# Antibody Fv variants against a fungal DUF1748-domain protein

The starting design was an antibody Fv modelled against a helical surface of a fungal DUF1748-domain-containing protein.

Target sequence: MLGKVAHIGFDVILLSGFLAGVKRSTGITPNLESIENKDVKYYSQKYLDLGERAFDWSVAYLGSSEYFTRK

Starting design: VH: QITLKESGPTLVKPTQTLTLTCTVSGFPAKFYDFHWIRQPPGKALEWLGVIYIQGSTNYNAAFMSRLTITKDNSKNQVVLTMNNMDPVDTATYYCARELLFTPYAGYWGQGTLVTVSS VL: DIQMTQSPSSLSASVGDRVTITCKASQDIGFDLAWYQQKPGKAPKLLIYDATIRFTGVPDRFSGSGYGTDFTFTISSLQPEDIATYFCQQVFSDQPTFGQGTKLEIK

Co-folded model of the target and the binder:
């Protein structure tokens, strides 16, 4: 049960980073403007912001690794 | 130990360009966003700008025509350049590092007072 | 720009007193608020972030609360070393702004 919760938590973070990548490559991003509940809108934006930050951090980390290259 | 230290001139004449260097240690600069904030004597803090991990910047709209922030990750340095200094720009200038994944300034340099006078 | 208004501008209290400082945002900023302590001649120190979370090493007599537009910073039992100016800051927008500060003195 605890392992399943940790796995779900990791997947949630990974999805936010994937959405950041989709937005950067295509411009497609979840439509937060249509959300009427301001609390839901607020936390949805925070989730997307986490993805942007995780994406940038990952690029900095991988860009310093000898196992990855820039094309 | 996480440290930040501002260095550069303490006296600048009006119209001159100010260049301040923030040297960081205890962590690699490449993994963090950095802010410049200033405080005129006896007054509130003023946010000047941020440089993000990827090297892009966002500046305070009131100063954006005069500001440039750069980061040299190999030297662990963040550099503020501010053109056309005026006596009203007299202030203590701070560099600060964000907490990881949040936009809060958790670690500050000691600050450097820059006086602009003829 | 989002304006942050602190109350009071200055305040005197005795050692052991409960001290309350408020910060009001000109628009809803969620929890995106920090509190800083600045002693004379020193850099600001982060005390509270996300409106309610104490930063590492901050004594538990310091606390924050609020959501939206009205925020409160509390020192539960004032100590002599708490003489400082306290600032709030919003980080909701990409143009962060600070409150004007509250100067705290011991009477």
């Amino acid at each position: 049960m605890l392992g399943k919760v940790a796995h779900i938590g990791f997947d949630v973070i990974l999805l936010s980073g994937f959405l950041a990548g989709v937005k950067r490559s295509t411009g497609i991003t979840p439509n937060l403007e249509s959300i009427e509940n301001k609390d839901v809108k607020y936390y949805s934006q925070k989730y997307l912001d986490l993805g942007e930050r995780a994406f940038d951090w990952s690029v900095a980390y991988l860009g310093s690794s000898e196992y990855f290259t820039r094309k | 130990q996480i440290t930040l230290k501002e260095s550069g001139p303490t006296l600048v004449k009006p119209t001159q360009t100010l260049t301040l260097t923030c040297t960081v240690s205890g962590f690699p600069a490449k993994f963090y966003d950095f802010h410049w904030i200033r405080q005129p004597p006896g007054k509130a803090l003023e946010w000047l700008g941020v440089i993000y991990i990827q090297g892009s910047t966002n500046y305070n709209a009131a100063f954006m025509s005069r500001l440039t922030i750069t980061k040299d990750n190999s030297k662990n340095q963040v550099v503020l350049t501010m053109n056309n200094m005026d006596p009203v720009d007299t202030a203590t200038y701070y560099c600060a590092r964000e907490l990881l994944f949040t936009p809060y300034a958790g670690y500050w340099g000691q600050g450097t007072l820059v006086t602009v006078s003829s | 720009d989002i304006q942050m208004t602190q109350s009071p501008s200055s305040l005197s209290a005795s050692v052991g007193d409960r001290v309350t400082i408020t910060c009001k945002a000109s628009q809803d900023i969620g929890f995106d608020l920090a509190w800083y302590q600045q002693k004379p001649g020193k850099a600001p120190k982060l005390l509270i972030y996300d409106a309610t979370i104490r930063f590492t090493g901050v004594p538990d007599r310091f606390s924050g609360s609020g959501y939206g537009t009205d925020f409160t910073f509390t020192i539960s039992s004032l100590q002599p070393e708490d003489i400082a100016t306290y600032f709030c800051q919003q980080v909701f927008s990409d143009q962060p702004t600070f409150g004007q500060g509250t100067k705290l003195e011991i009477k």

All structures and binding effects described here were predicted by computation, and none was measured at the bench. Numbering runs sequentially along each chain.

Heavy F31, I53 and F101 gathered around target W57, while heavy D33 and E98 formed salt bridges with target R53. Light F31, D32 and F92 met target Y42, and light D28 and D32 paired with target K38 and K46, respectively. This design served as the first lead.

## 1. Heavy L100->N and F101->Y

Predicted affinity fell sharply with heavy L100->N and F101->Y in CDR-H3. Heavy L100 had only grazed target W57, whereas F101 had rested against target R53, A54 and W57. The mutant could not be placed reliably. Added polarity beside a hydrophobic patch was a plausible cause, though neither replacement could be blamed individually.

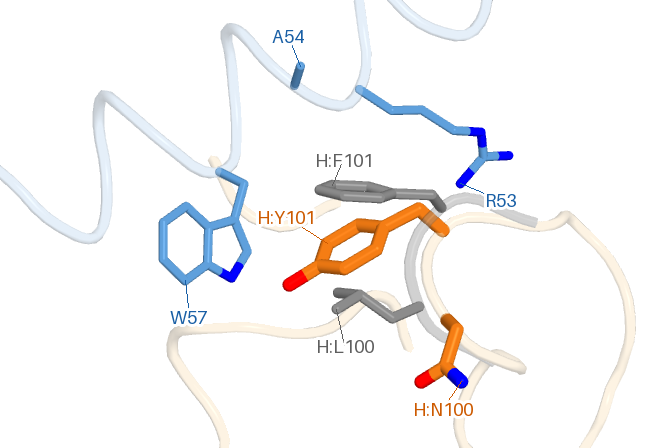
Heavy F101->Y and L100->N are overlaid on the earlier pose near target R53, A54 and W57, with old side chains gray, new ones orange and target residues blue. These views use one predicted model apiece and draw its polar contacts as dashes; the text follows the consensus of the predictions, so the two can differ.

## 2. Heavy F31->L

Heavy F31->L in CDR-H1 left predicted affinity about the same. Leucine covered target W57, A60 and Y61 as phenylalanine had, suggesting that this patch did not require an aromatic ring. New contacts from heavy L100 and F101 brought no net advantage, and the current lead stayed.

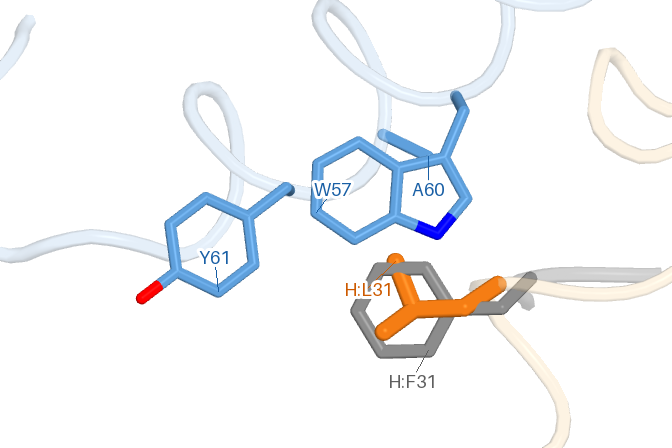
Heavy F31->L is shown with target W57, A60 and Y61.

## 3. Light F31->I

The calculation favored light F31->I in CDR-L1, and this mutant became the current lead. Isoleucine kept the backbone hydrogen bond to target Y42 and added packing against Y42 and K46. Elsewhere, light D50 gained a salt bridge to target K46, and heavy L100 and F101 reached target W57 and L50, respectively. The compact, branched side chain may have fitted this helix better than the ring.

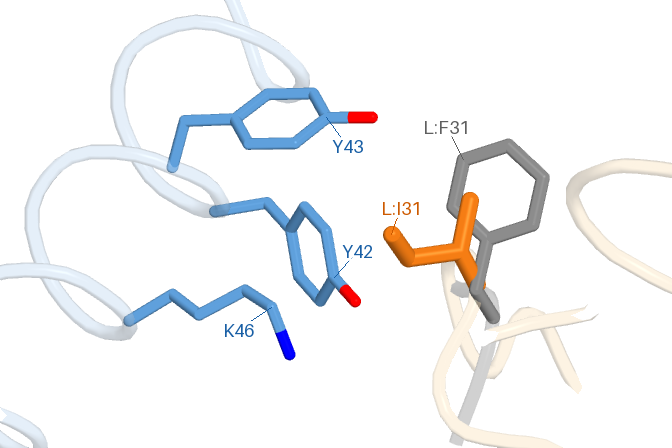
Light F31->I is shown with target Y42, Y43 and K46.

## 4. Heavy E98->Y and light F92->V

Together, heavy E98->Y and light F92->V were expected to hurt binding severely. In the current lead, the glutamate paired with target R53 and the phenylalanine lay against target Y42. No dependable pose emerged for the mutant, so the lost charge and the smaller hydrophobic surface both remained possible causes.

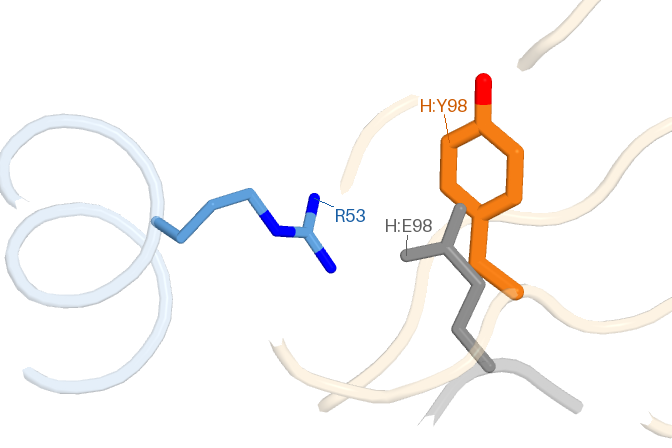
Heavy E98->Y is shown beside target R53.

## 5. Heavy F101->Y

Heavy F101->Y alone was strongly disfavored by the calculation. The phenylalanine had nestled among target L50, R53, A54 and W57, but with tyrosine the binding geometry was uncertain. The only addition was a hydroxyl, which may have been costly to bury without a hydrogen-bond partner. This replacement could by itself have accounted for the result of mutant 1.

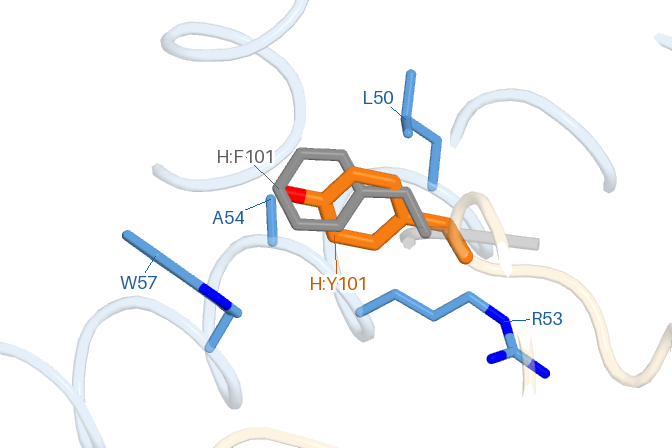
Heavy F101->Y is overlaid on the earlier pose with target L50, R53, A54 and W57.

## 6. Heavy F101->I and light G30->D

With heavy F101->I and light G30->D, predicted affinity dropped steeply, and the complex could not be modelled with confidence. Isoleucine may have been a poor substitute for the flat ring against target R53 and W57. Light G30 had only brushed target Y42, and an aspartate there might have repelled nearby target D39. The two effects could not be separated.

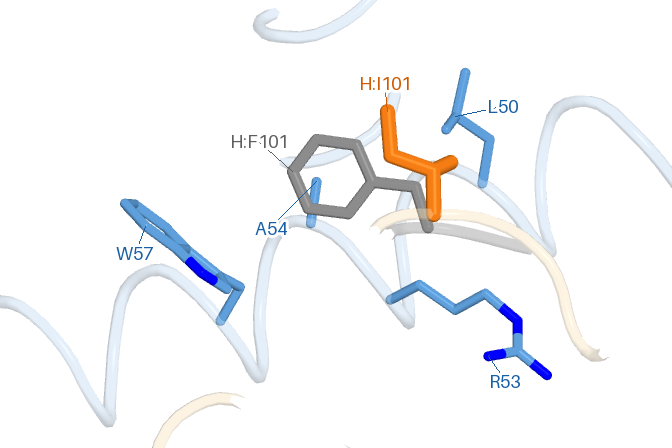
Heavy F101->I is overlaid on the earlier pose with target L50, R53, A54 and W57.

## 7. Heavy F31->G and light G30->Y

The pairing of heavy F31->G with light G30->Y was expected to reduce affinity. Glycine gave up the packing on target W57, A60 and Y61, leaving a marginal touch on W57. Light Y30 hydrogen-bonded to target D39 and the K38 backbone and leaned on D39 and Y42, but light I31 lost its hold on target Y42 and light D50 its salt bridge. The losses apparently outweighed the gains.

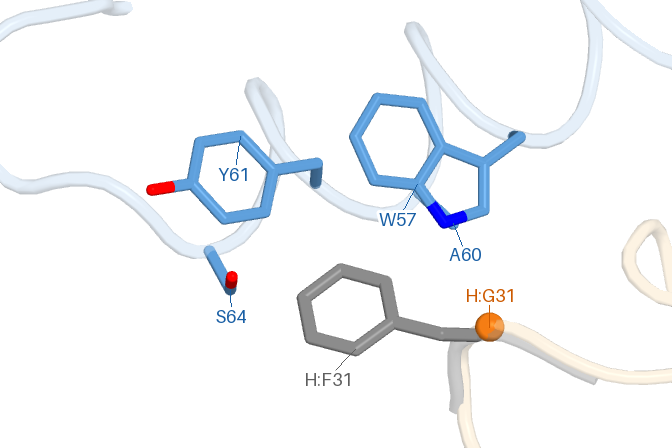
Heavy F31->G is shown with target W57, A60, Y61 and S64.

## 8. Heavy E98->D

Predicted affinity fell with heavy E98->D in CDR-H3. The salt bridge to target R53 survived, and heavy F101 gained a backbone hydrogen bond to that arginine. However, heavy P103 lost its packing there, and light D50 no longer paired with target K46. The shorter acid may have reached its partner only by shifting the loop.

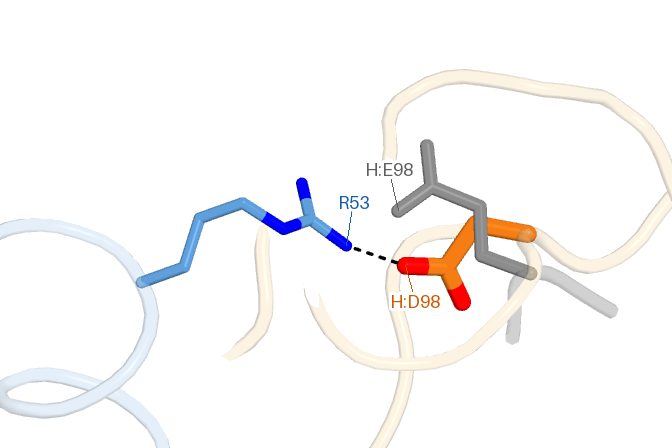
Heavy E98->D is shown beside target R53.

## 9. Heavy Q54->L and light G30->Y

Predicted affinity rose with heavy Q54->L and light G30->Y, and both entered the current lead. In CDR-H2, glutamine had only skimmed target D56, whereas leucine lay against D56 and the hydrophobic V59. Light Y30 reached where glycine could not, hydrogen-bonding to target D39 and covering D39 and Y42. Light I31 again loosened from target Y42, as did heavy L100 from target W57. Broader coverage probably compensated, although neither replacement was tested alone.

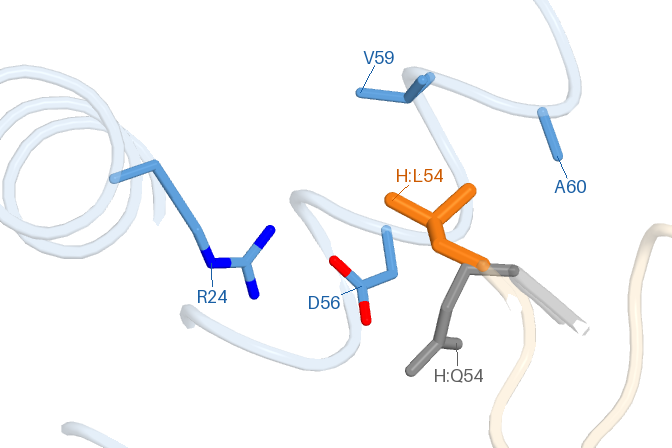
Heavy Q54->L is shown with target R24, D56, V59 and A60.

## 10. Heavy F31->W and F101->W

The calculation disfavored heavy F31->W combined with F101->W. Heavy W31 still met target W57, A60 and Y61, and heavy W101 still met target R53, A54 and W57. The larger rings thus found no new partners, and the contacts did not explain the decline.

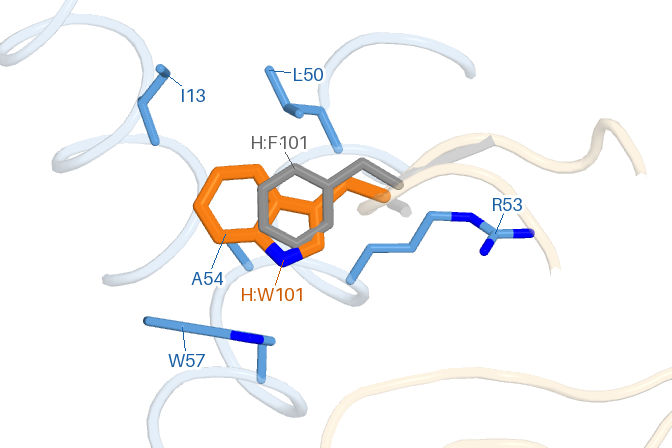
Heavy F101->W is shown with target I13, L50, R53, A54 and W57.

## 11. Heavy D33->N and light I53->T

Heavy D33->N with light I53->T was expected to enhance affinity, and both were carried forward. In CDR-H1, asparagine exchanged a salt bridge with target R53 for a faint contact. Light position 53, in CDR-L2, had no consistent target contact before or after, so the contacts offered no explanation. Possibly a second acid near target R53 cost more to strip of water than it returned, but the threonine could also have been responsible.

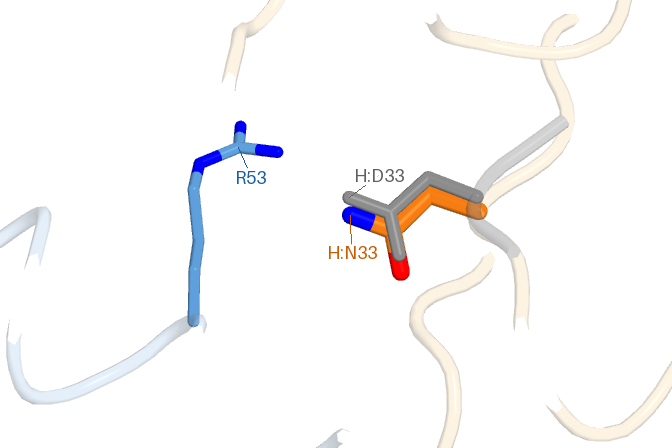
Heavy D33->N is shown beside target R53.

## 12. Heavy E98->Q and F101->D

A large fall in predicted affinity followed heavy E98->Q and F101->D. Glutamine lost the salt bridge to target R53, while aspartate scarcely reached R53 and left target A54 and W57. Heavy I53 and T102 also lost contacts, although heavy L54 picked up target F55. An acid at heavy 101 apparently could stand in for neither the glutamate nor the ring.

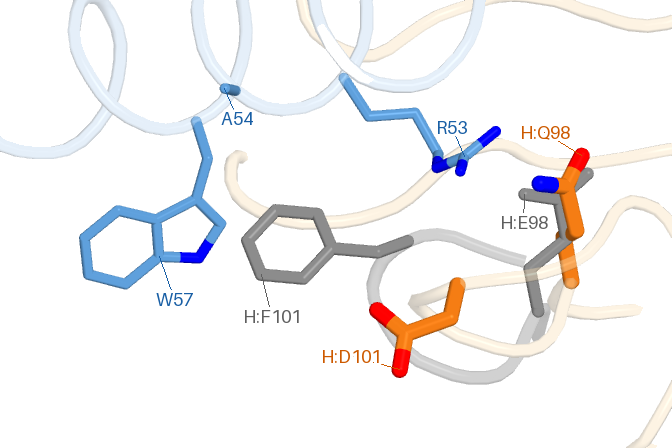
Heavy F101->D and E98->Q are shown with target R53, A54 and W57.

## 13. Heavy T102->L

Heavy T102->L in CDR-H3 was neutral in the calculation and was not adopted. A backbone hydrogen bond to target R53 gave way to a glancing contact, suggesting that this bond contributed little on balance.

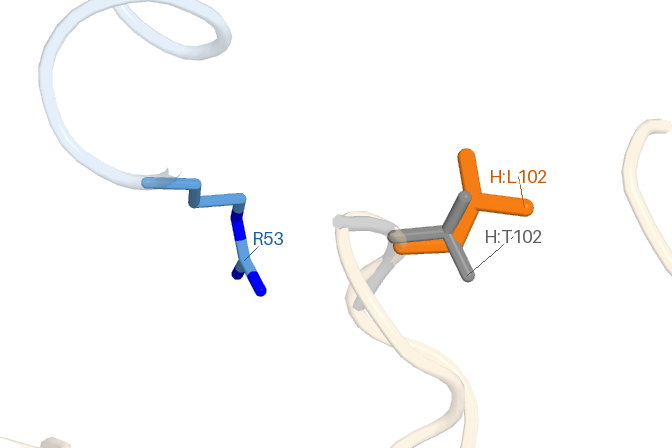
Heavy T102->L is shown beside target R53.

## 14. Light F92->I

Predicted affinity held steady with light F92->I in CDR-L3. Both side chains sat against target Y42, so a bulky aliphatic group seemed to serve as well as a ring. The current lead kept phenylalanine.

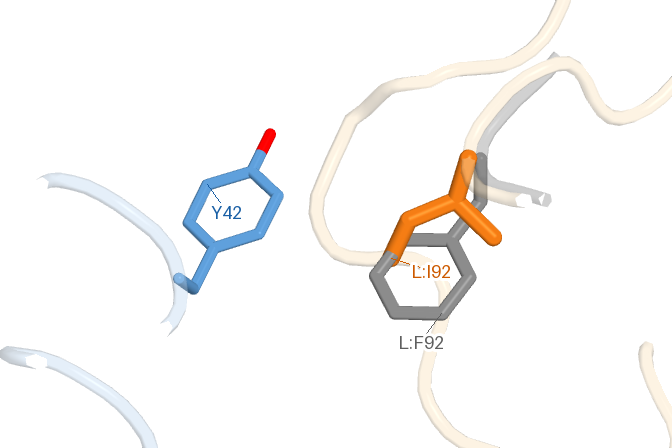
Light F92->I is shown beside target Y42.

## 15. Heavy K30->R

Heavy K30->R in CDR-H1 was expected neither to help nor to hurt. Lysine had hydrogen-bonded to target S64, and arginine rested against it instead. Either long, basic side chain appeared acceptable, and lysine was retained.

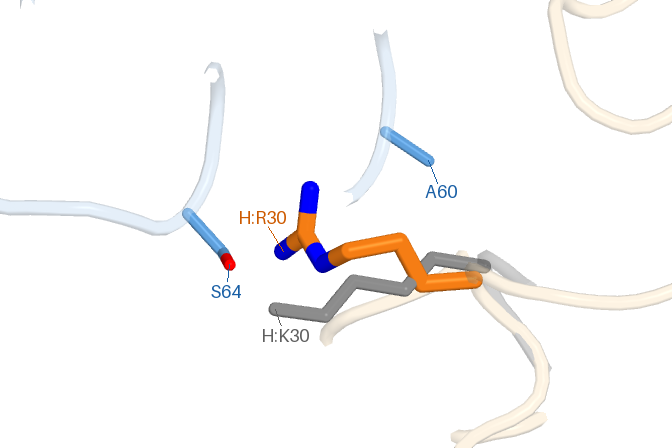
Heavy K30->R is shown with target A60 and S64.

## 16. Heavy E98->Y and light Y30->H

The mutant carrying heavy E98->Y and light Y30->H was disfavored by the calculation. Heavy Y98 made no lasting contact in place of the salt bridge to target R53, and heavy I53 and T102 lost contacts too. Light H30 kept the hydrogen bond to target D39 and lay against Y42 and Y43, but lost the bond to the K38 backbone. Light Y67 gained a bond to target D39. The missing salt bridge was a likely contributor, although its effect was not isolated.

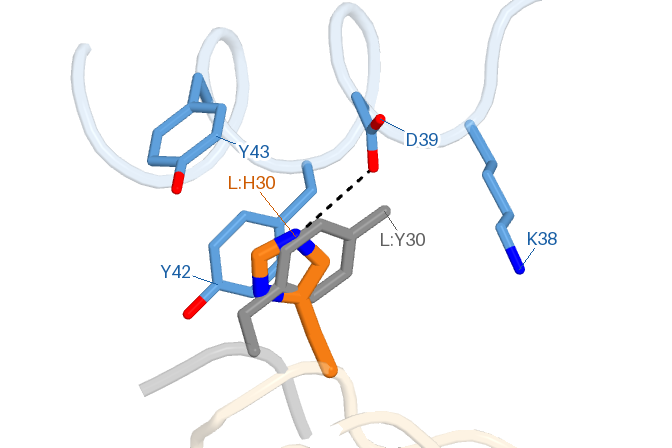
Light Y30->H is shown with target K38, D39, Y42 and Y43.

## 17. Light D28->E and I31->T

Light D28->E and I31->T made no appreciable difference to predicted affinity, and the current lead stood. The salt bridge to target K38 dwindled to a passing contact, while threonine, like isoleucine in this background, hardly met target Y42. Neither position appeared to bear much load at this stage.

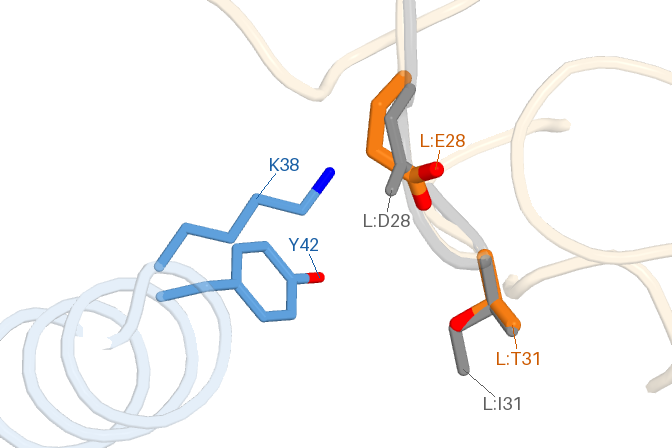
Light D28->E and I31->T are shown with target K38 and Y42.

## The final design

Mutant 11 was the best overall, and the calculation favored it over the start by a wide margin. It carried heavy D33->N and Q54->L with light G30->Y, F31->I and I53->T, and its interface was modelled with confidence.

Final design: VH: QITLKESGPTLVKPTQTLTLTCTVSGFPAKFYNFHWIRQPPGKALEWLGVIYILGSTNYNAAFMSRLTITKDNSKNQVVLTMNNMDPVDTATYYCARELLFTPYAGYWGQGTLVTVSS VL: DIQMTQSPSSLSASVGDRVTITCKASQDIYIDLAWYQQKPGKAPKLLIYDATTRFTGVPDRFSGSGYGTDFTFTISSLQPEDIATYFCQQVFSDQPTFGQGTKLEIK

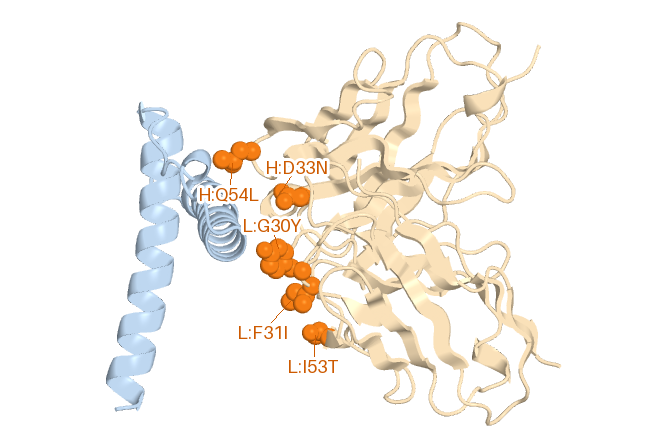
The final complex is shown with the target pale blue, the binder pale orange and the side chains that differ from the start as orange spheres.

## What this target wanted from a binder

The predictions favored a core of heavy E98, paired with target R53, and heavy F101, set against target R53, A54 and W57. Even the conservative changes to aspartate and tyrosine, respectively, were disfavored. Around this core, they favored hydrophobic side chains along target D56 to Y61: phenylalanine or leucine at heavy 31, with I53 and L54 in heavy CDR-H2.

On the light chain, the preferred design surrounded target Y42 with Y30, D32 and a bulky hydrophobic residue at 92, while Y30 bonded to target D39 and D32 to target K46. Isoleucine was preferred to phenylalanine at light 31. Heavy L54 with light Y30, and heavy N33 with light T53, were supported only as pairs. Heavy 30 and 102 and light 28 tolerated the replacements tried.

The calculations argued chiefly against placing a polar group at heavy 101 or shortening the acid at heavy 98. Mutants that removed that acid, put isoleucine or tryptophan at heavy 101, or cut heavy 31 down to glycine also lost predicted affinity, though each carried a second replacement.